Binder design against a DUF1893 domain-containing protein from Entotheonella

Target sequence: MNESTLTMLRDGVPIFTSYGNWLHPLFELEDYLAEHPVQPEHLVLQDKIIGKAAALLINRLEFRTVKVGILSRPGEVVLKSHGIDYTYGQIVTWQDTYRKLALNYDRLPEIRKGGHV

Starting binder: DKELEKIIKKILKIAKLIIKALEEGTASSKEIKKMVEKMIDLLMKVKKVDPERAEEVFKEIMELF

This is the structural model for those sequences.
């Protein structure tokens, strides 16, 4: 049974959910936001793993409140520097973040649209 | 070899361009997504030839990301 990797909540109720790998849930979310007139600054974003690139994308999408499973130190620097309110389950160095993403590394092509041989 | 090294240099250049674009806010999300997909495609080419070296390159990417 797959757990979601990213969820966007309005008043505690999920209104967007993704099961994608690495950065893909944030790209999916941006497509959703372009088609649905919601205000990310009033919503809560839950993300399983946030590194630097994810944090930059989250800020770019104008989220102001995030709940993180595993947060890297470079990701925390980005969230802090942009004034984003955040909580986390664990905070890790890039090596621990790398290890978590390396488990997904073998599956990076699996979640890409149109995997052609 | 020369072809693999050329691909690796391109991967790392793309990774740096992605971070720069995100920090500056200069590229659309569609453009960022295309760069990420290109980087992954190239990394998979390296993995096909030399999996250990591809993992080292991925580690370098994650230091940026």
């Amino acid at each position: 049974m797959n757990e979601s990797t990213l969820t966007m909540l309005r008043d505690g109720v999920p209104i967007f959910t993704s099961y994608g790998n690495w950065l893909h849930p944030l790209f999916e979310l941006e497509d959703y936001l372009a088609e649905h007139p919601v205000q990310p600054e009033h919503l809560v974003l839950q993300d399983k793993i946030i590194g630097k690139a994810a944090a930059l994308l989250i800020n770019r999408l104008e989220f102001r409140t995030v709940k993180v499973g595993i947060l890297s130190r470079p990701g925390e620097v980005v969230l802090k520097s942009h004034g984003i309110d955040y909580t986390y389950g664990q905070i890790v160095t890039w090596q621990d973040t790398y290890r978590k993403l390396a488990l997904n590394y073998d599956r990076l092509p699996e979640i890409r649209k149109g995997g052609h041989v | 070899d020369k072809e693999l090294e050329k691909i690796i240099k391109k991967i790392l250049k793309i990774a740096k361009l992605i971070i720069k674009a995100l920090e500056e806010g200069t590229a659309s999300s569609k453009e960022i997504k295309k760069m990420v997909e290109k980087m992954i495609d190239l990394l998979m080419k390296v993995k096909k030839v030399d999996p250990e070296r591809a993992e080292e390159v991925f580690k370098e990417i994650m230091e940026l990301f």

All structures and binding outcomes here came from computed predictions of the interface, and none was measured.

1. The first variant carried S28T/M39S. The binder's Ser28, in a loop, only grazed target Arg60, while Met39, in helix 2, packed against target Trp22. The change seemed to hurt predicted binding. Thr28 remained peripheral and Ser39 made no lasting contact. Although binder Val36 now reached Trp22, serine was probably too short and polar to replace methionine against that ring.

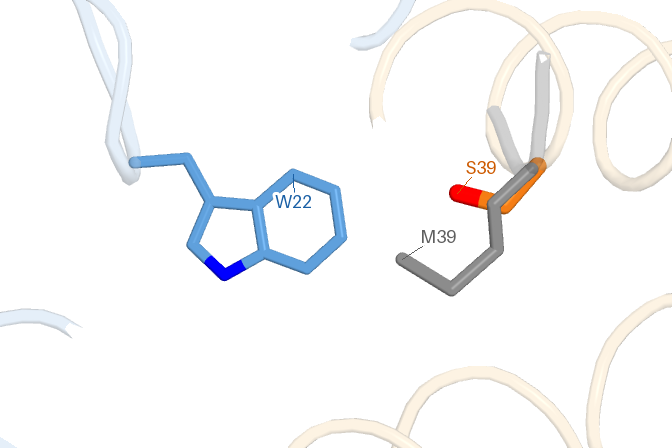
M39S beside target Trp22, with the old side chain gray, the new one orange and the target blue. In every panel, a dashed line is a polar contact in that particular model; a bond that most other predictions lack is treated as absent in the text.

2. L22M/E23D altered the binder's helix 1, where Leu22 lay against target Ala53, Leu56 and Leu57, and Glu23 formed a salt bridge with target Lys52. The variant gave a large predicted affinity loss. Met22 kept the same partners, but Asp23 merely brushed Leu56. Aspartate, one carbon shorter, apparently could not reach the lysine, though the more flexible methionine may also have cost something.

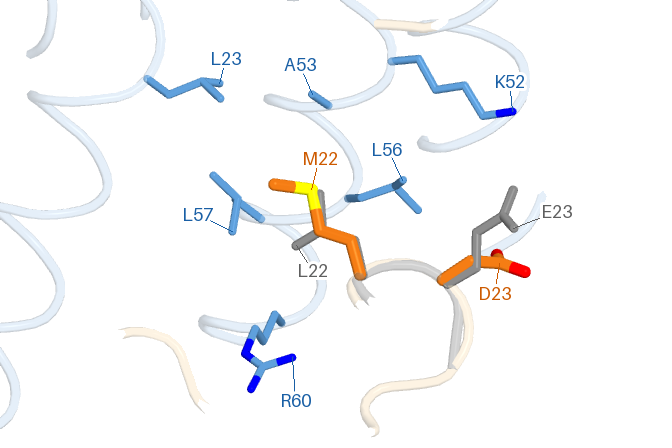
L22M/E23D with target Lys52, Ala53, Leu56 and Leu57.

3. E23L/K47E replaced two charged binder residues. Glu23 paired with target Lys52, while Lys47, in helix 2, paired with target Asp106 and packed on Tyr105. The mutations likely made the binder much looser than the parent. Leu23 packed on target Lys52 and Leu56, and Glu47 on target Leu108, but both salt bridges were gone. Packing evidently did not make up for the lost charge pairing.

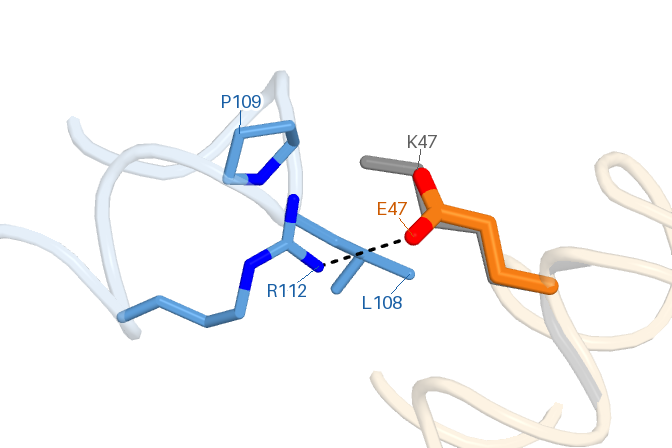
K47E near target Leu108, Pro109 and Arg112, with the old binder laid onto the new pose.

4. In I19R/L64V, the binder positions were Ile19, which packed from helix 1 on target Ala53, and Leu64, at the end of helix 3, which scarcely met target Lys52. The change seemed to hurt predicted binding badly. No reliable pose emerged, so new contacts could not be read. A bulky, charged arginine plausibly suited the nonpolar site poorly, but valine's share was unknown.

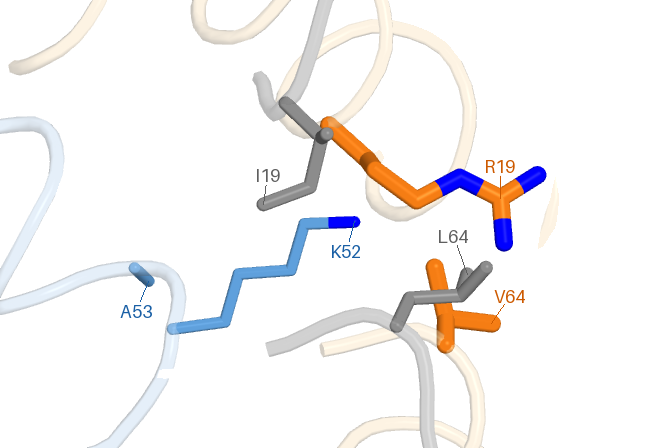
I19R/L64V with target Lys52 and Ala53.

5. I40E/L64I changed the binder's Ile40, which packed from helix 2 on target Trp22 and Leu108, along with the marginal Leu64. The variant came out at about parity in predicted affinity, and the parent stayed. Glu40 still touched Trp22, hydrogen-bonded to target His24 and formed a salt bridge with target Arg112, while Ile64 stayed peripheral. The polar bonds may have offset the lost packing on Leu108.

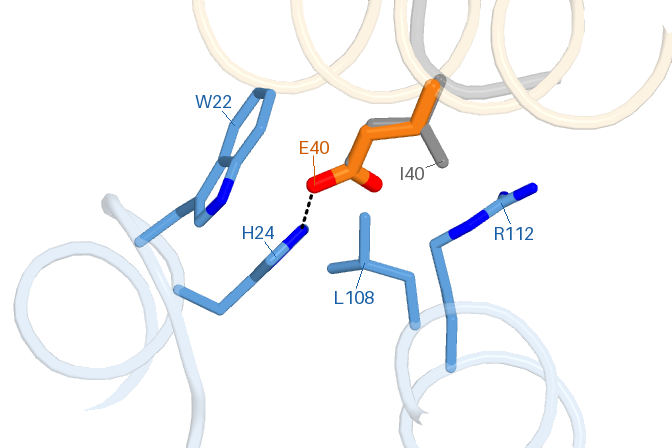
I40E among target Trp22, His24, Leu108 and Arg112.

6. V36A/K59V shortened two binder side chains. Val36 rested on target Phe27, and Lys59, in helix 3, lay along target Trp94 and Tyr98. The mutations likely made the binder far looser. Ala36 touched Trp22 instead of Phe27, Val59 reached only Tyr98, and binder Asp41 lost its salt bridge with target Arg112. Poorer coverage of the aromatic rings was a reasonable explanation.

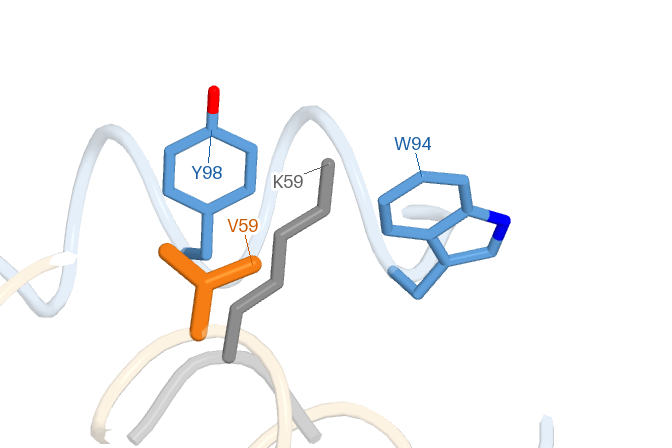
K59V beside target Trp94 and Tyr98.

7. L22S/L43I involved two binder leucines: Leu22, on target Ala53, Leu56 and Leu57, and Leu43, in helix 2, on target Tyr105. The change seemed to hurt greatly in the prediction, and no dependable complex was obtained. Serine probably left the hydrophobic patch uncovered, although isoleucine's different branching could also have mattered.

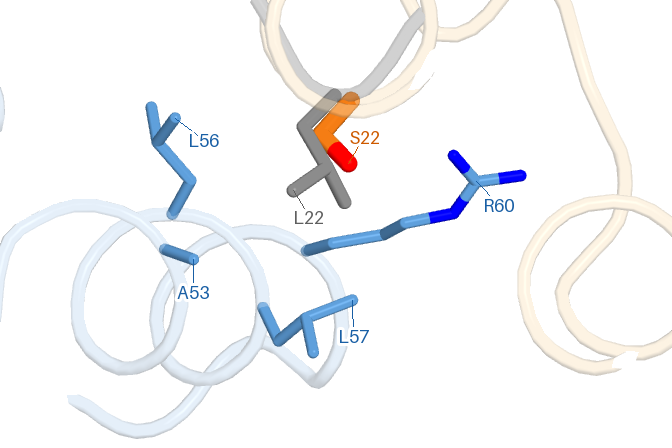
L22S with target Ala53, Leu56, Leu57 and Arg60.

8. K33V/F65Q replaced the binder's Lys33, which packed on target Phe27, and its terminal Phe65. That phenylalanine sat against target Trp22, Leu23 and Ala53, with backbone hydrogen bonds to Lys52 and Ala53. The variant showed a steep predicted affinity loss, and its placement was uncertain. Glutamine could in principle keep the backbone bonds, so the missing ring was a likely cause, though not separable from K33V.

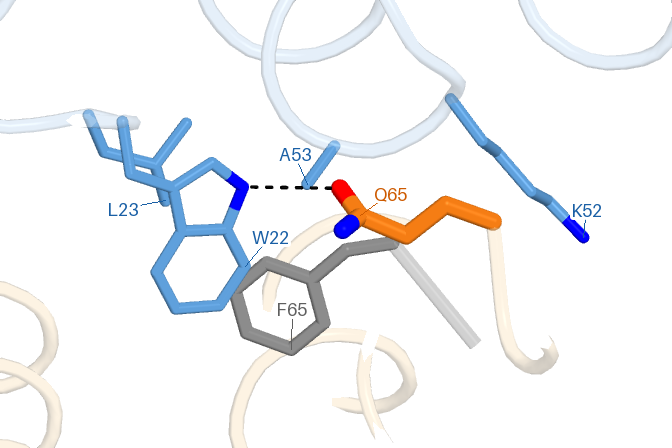
F65Q with target Trp22, Leu23, Lys52 and Ala53.

9. S29I/I40E changed the binder's helix 2, where Ser29 hydrogen-bonded to target Glu30 and Ile40 packed on target Trp22 and Leu108. The mutations likely made the binder tighter, and this variant became the parent. Ile29 packed against target Phe27, Glu30, Leu57, Arg60 and Leu61. Glu40 kept both packing partners and hydrogen-bonded to target His24, and binder Lys30 gained a salt bridge with target Asp31. Since I40E had been neutral alongside L64I, filling the largely hydrophobic site at position 29 was a plausible, though unisolated, source of the gain.

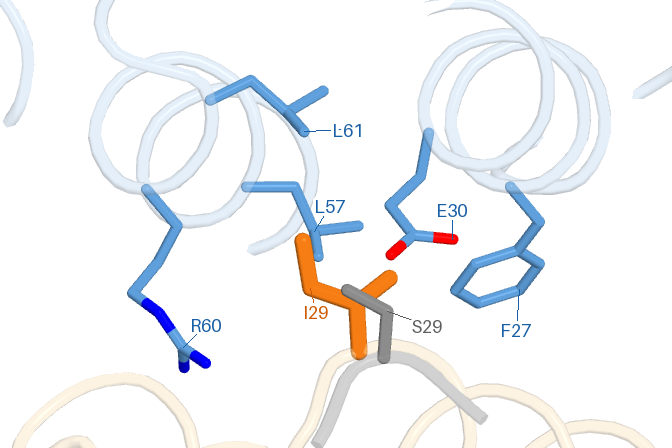
S29I among target Phe27, Glu30, Leu57, Arg60 and Leu61.

10. I32E/A54F replaced the binder's Ile32, which packed on target Phe27, and Ala54, in helix 3, which hardly reached target Tyr105. The change seemed to do little to predicted binding and was not kept. Glu32 traded its packing for a salt bridge with target Arg60, while Phe54 packed on Tyr105 and binder Lys47 lost contact with that ring. Gains and losses may have balanced.

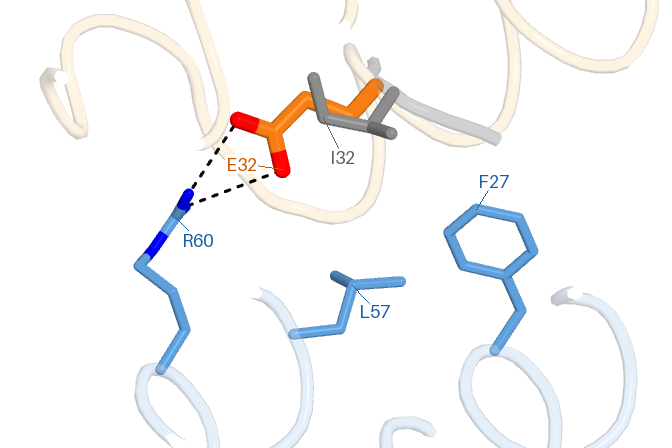
I32E near target Phe27, Leu57 and Arg60.

11. A54G/E63R altered the binder's helix 3, where Ala54 grazed target Tyr105 and Glu63 packed on target Trp94. The variant gave a predicted affinity gain and became the parent, retaining S29I/I40E. Both new residues had the same contacts as the old, which left the result largely unexplained. Arginine can stack favorably on tryptophan, but the added contacts arose in helix 2: binder Glu37, Glu40 and Leu43 met target Arg112, Ile111 and Leu108, respectively.

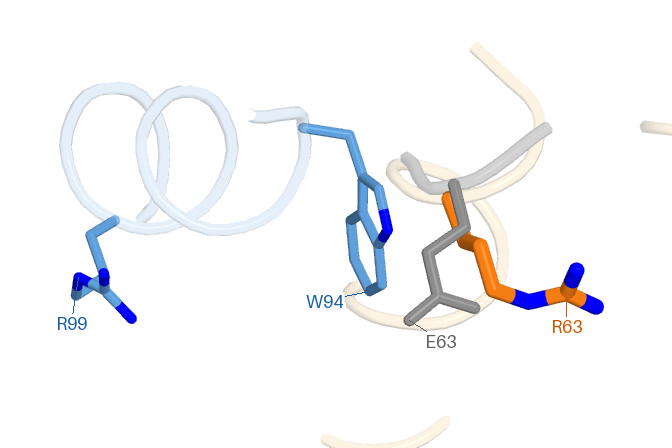
E63R with target Trp94 and Arg99.

12. E40I/L64I changed the binder's marginal Leu64 and its Glu40, which now packed on target Trp22, Leu108 and Ile111, hydrogen-bonded to His24 and paired with Arg112. The mutations likely made the binder looser than the parent. Ile40 packed on Trp22, Leu108 and Arg112 but could form neither polar bond. This suggested that glutamate was useful here, although a cost from L64I could explain both this loss and the parity of variant 5.

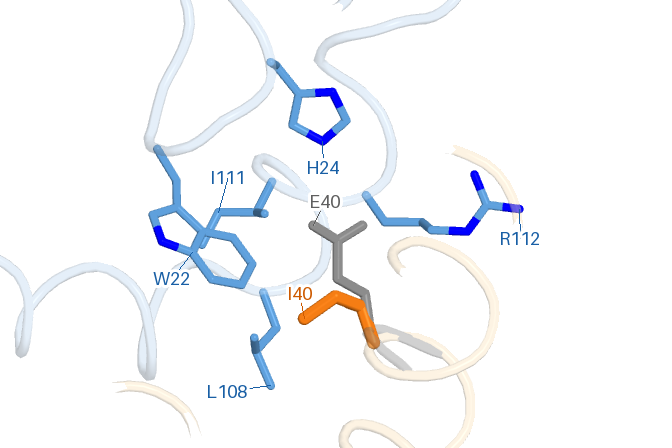
E40I among target Trp22, His24, Leu108, Ile111 and Arg112.

13. I29M/E37D replaced the binder's Ile29, in the site between target Phe27, Leu57 and Arg60, and Glu37, which packed on target Arg112 and made a backbone hydrogen bond with it. The change seemed to hurt predicted binding. Met29 no longer touched Arg60, and Asp37 formed a salt bridge with Arg112 instead. Binder Lys30 also lost its bridges to target Glu30 and Asp31, so the start of helix 2 may have been less well seated.

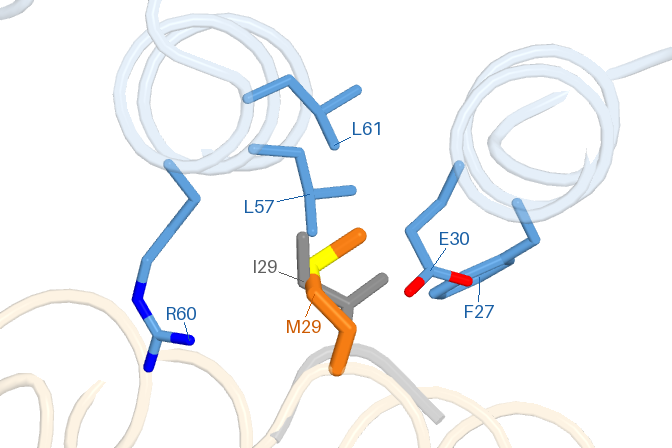
I29M among target Phe27, Glu30, Leu57, Arg60 and Leu61.

14. K33Y/G54V changed the binder's Lys33, on target Phe27, and Gly54, at the fringe of target Tyr105. The variant showed a predicted affinity loss. Tyr33 still packed on Phe27, Val54 found no stable partner, and binder Glu37 lost hold of target Arg112. The cause was unclear, and bulk at position 54 seemed an insufficient answer because the Phe54 variant had been tolerated.

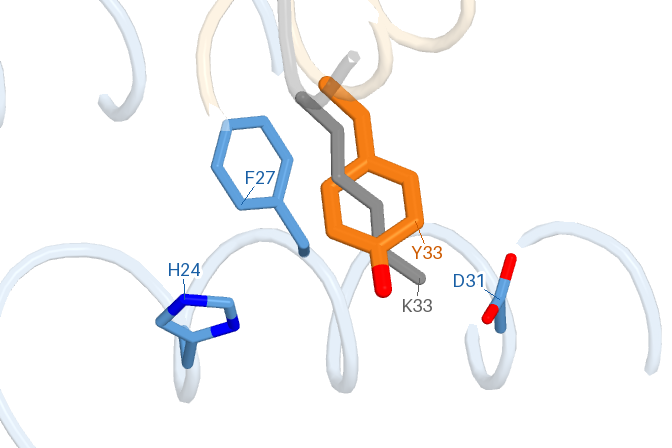
K33Y near target His24, Phe27 and Asp31.

15. V36R/F58R replaced the binder's Val36, on target Phe27, and Phe58, which packed from helix 3 on target Trp22, Tyr98 and Tyr105. The mutations likely made the binder much looser, and the pose shifted. Arg36 touched target Leu23 and Phe27 and hydrogen-bonded to His24, while Arg58 met Trp22 and Leu103 but neither tyrosine. Long, charged side chains probably fitted poorly in the nonpolar center of the interface.

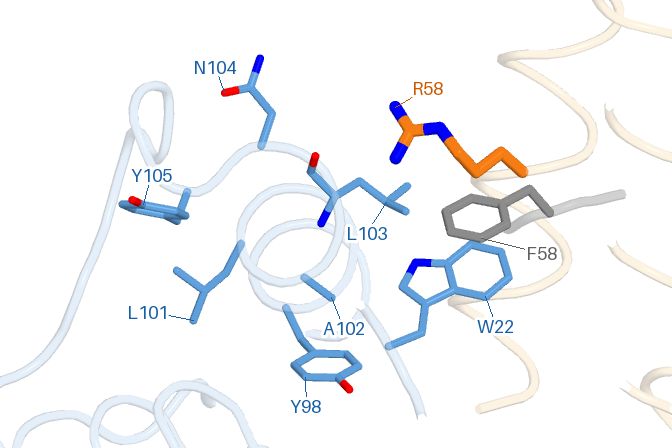
F58R with target Trp22, Tyr98, Leu103 and Tyr105.

16. I32R/E55D replaced the binder's Ile32, on target Phe27, and Glu55, which hydrogen-bonded to target Tyr98 and made packing and backbone contacts with Tyr105. The change seemed to hurt predicted binding severely. Arg32 paired with target Glu30, but binder Ile29 lost Phe27 and Leu57. Asp55 gave up both tyrosines and lay near the like-charged target Asp106. Disturbed packing and charge repulsion may both have contributed.

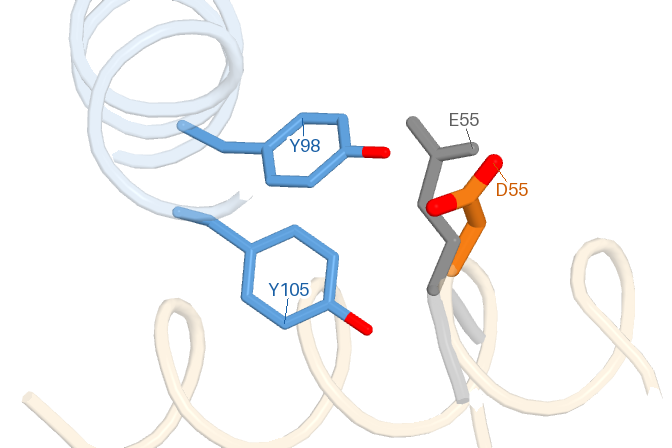
E55D beside target Tyr98 and Tyr105.

The best design was variant 11, carrying S29I/I40E/A54G/E63R. It had a confidently modelled interface and was predicted to bind far better than the starting binder.

Final binder: DKELEKIIKKILKIAKLIIKALEEGTASIKEIKKMVEKMEDLLMKVKKVDPERGEEVFKEIMRLF

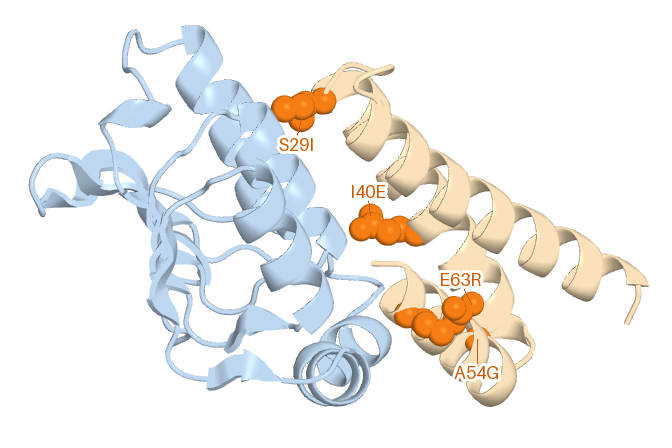
The whole final complex, with the target pale blue, the binder pale orange and side chains that differ from the start as orange spheres.

Because mutations came in pairs, preferences at single positions remained inferences. The predictions favored hydrophobic binder residues over the target's nonpolar surface: Ile19 and Leu22 on the Ala53, Leu56 and Leu57 patch, Ile29 between Phe27 and Leu61, Val36 on Phe27, Met39 on Trp22 and Leu43 on Tyr105. They also favored aromatic rings at binder positions 58 and 65, both against target Trp22, and long side chains at 59 and 63 along target Trp94.

Among polar contacts, the predictions favored glutamate's reach, with binder Glu23 meeting target Lys52, Glu40 meeting His24 and Arg112, and Glu55 meeting Tyr98. They also favored keeping binder Lys47 beside target Tyr105 and Asp106. They disfavored variants that shortened interface glutamates to aspartate, shrank the hydrophobic anchors, reversed the charge at binder position 47, or put arginine at 19, 32, 36 or 58.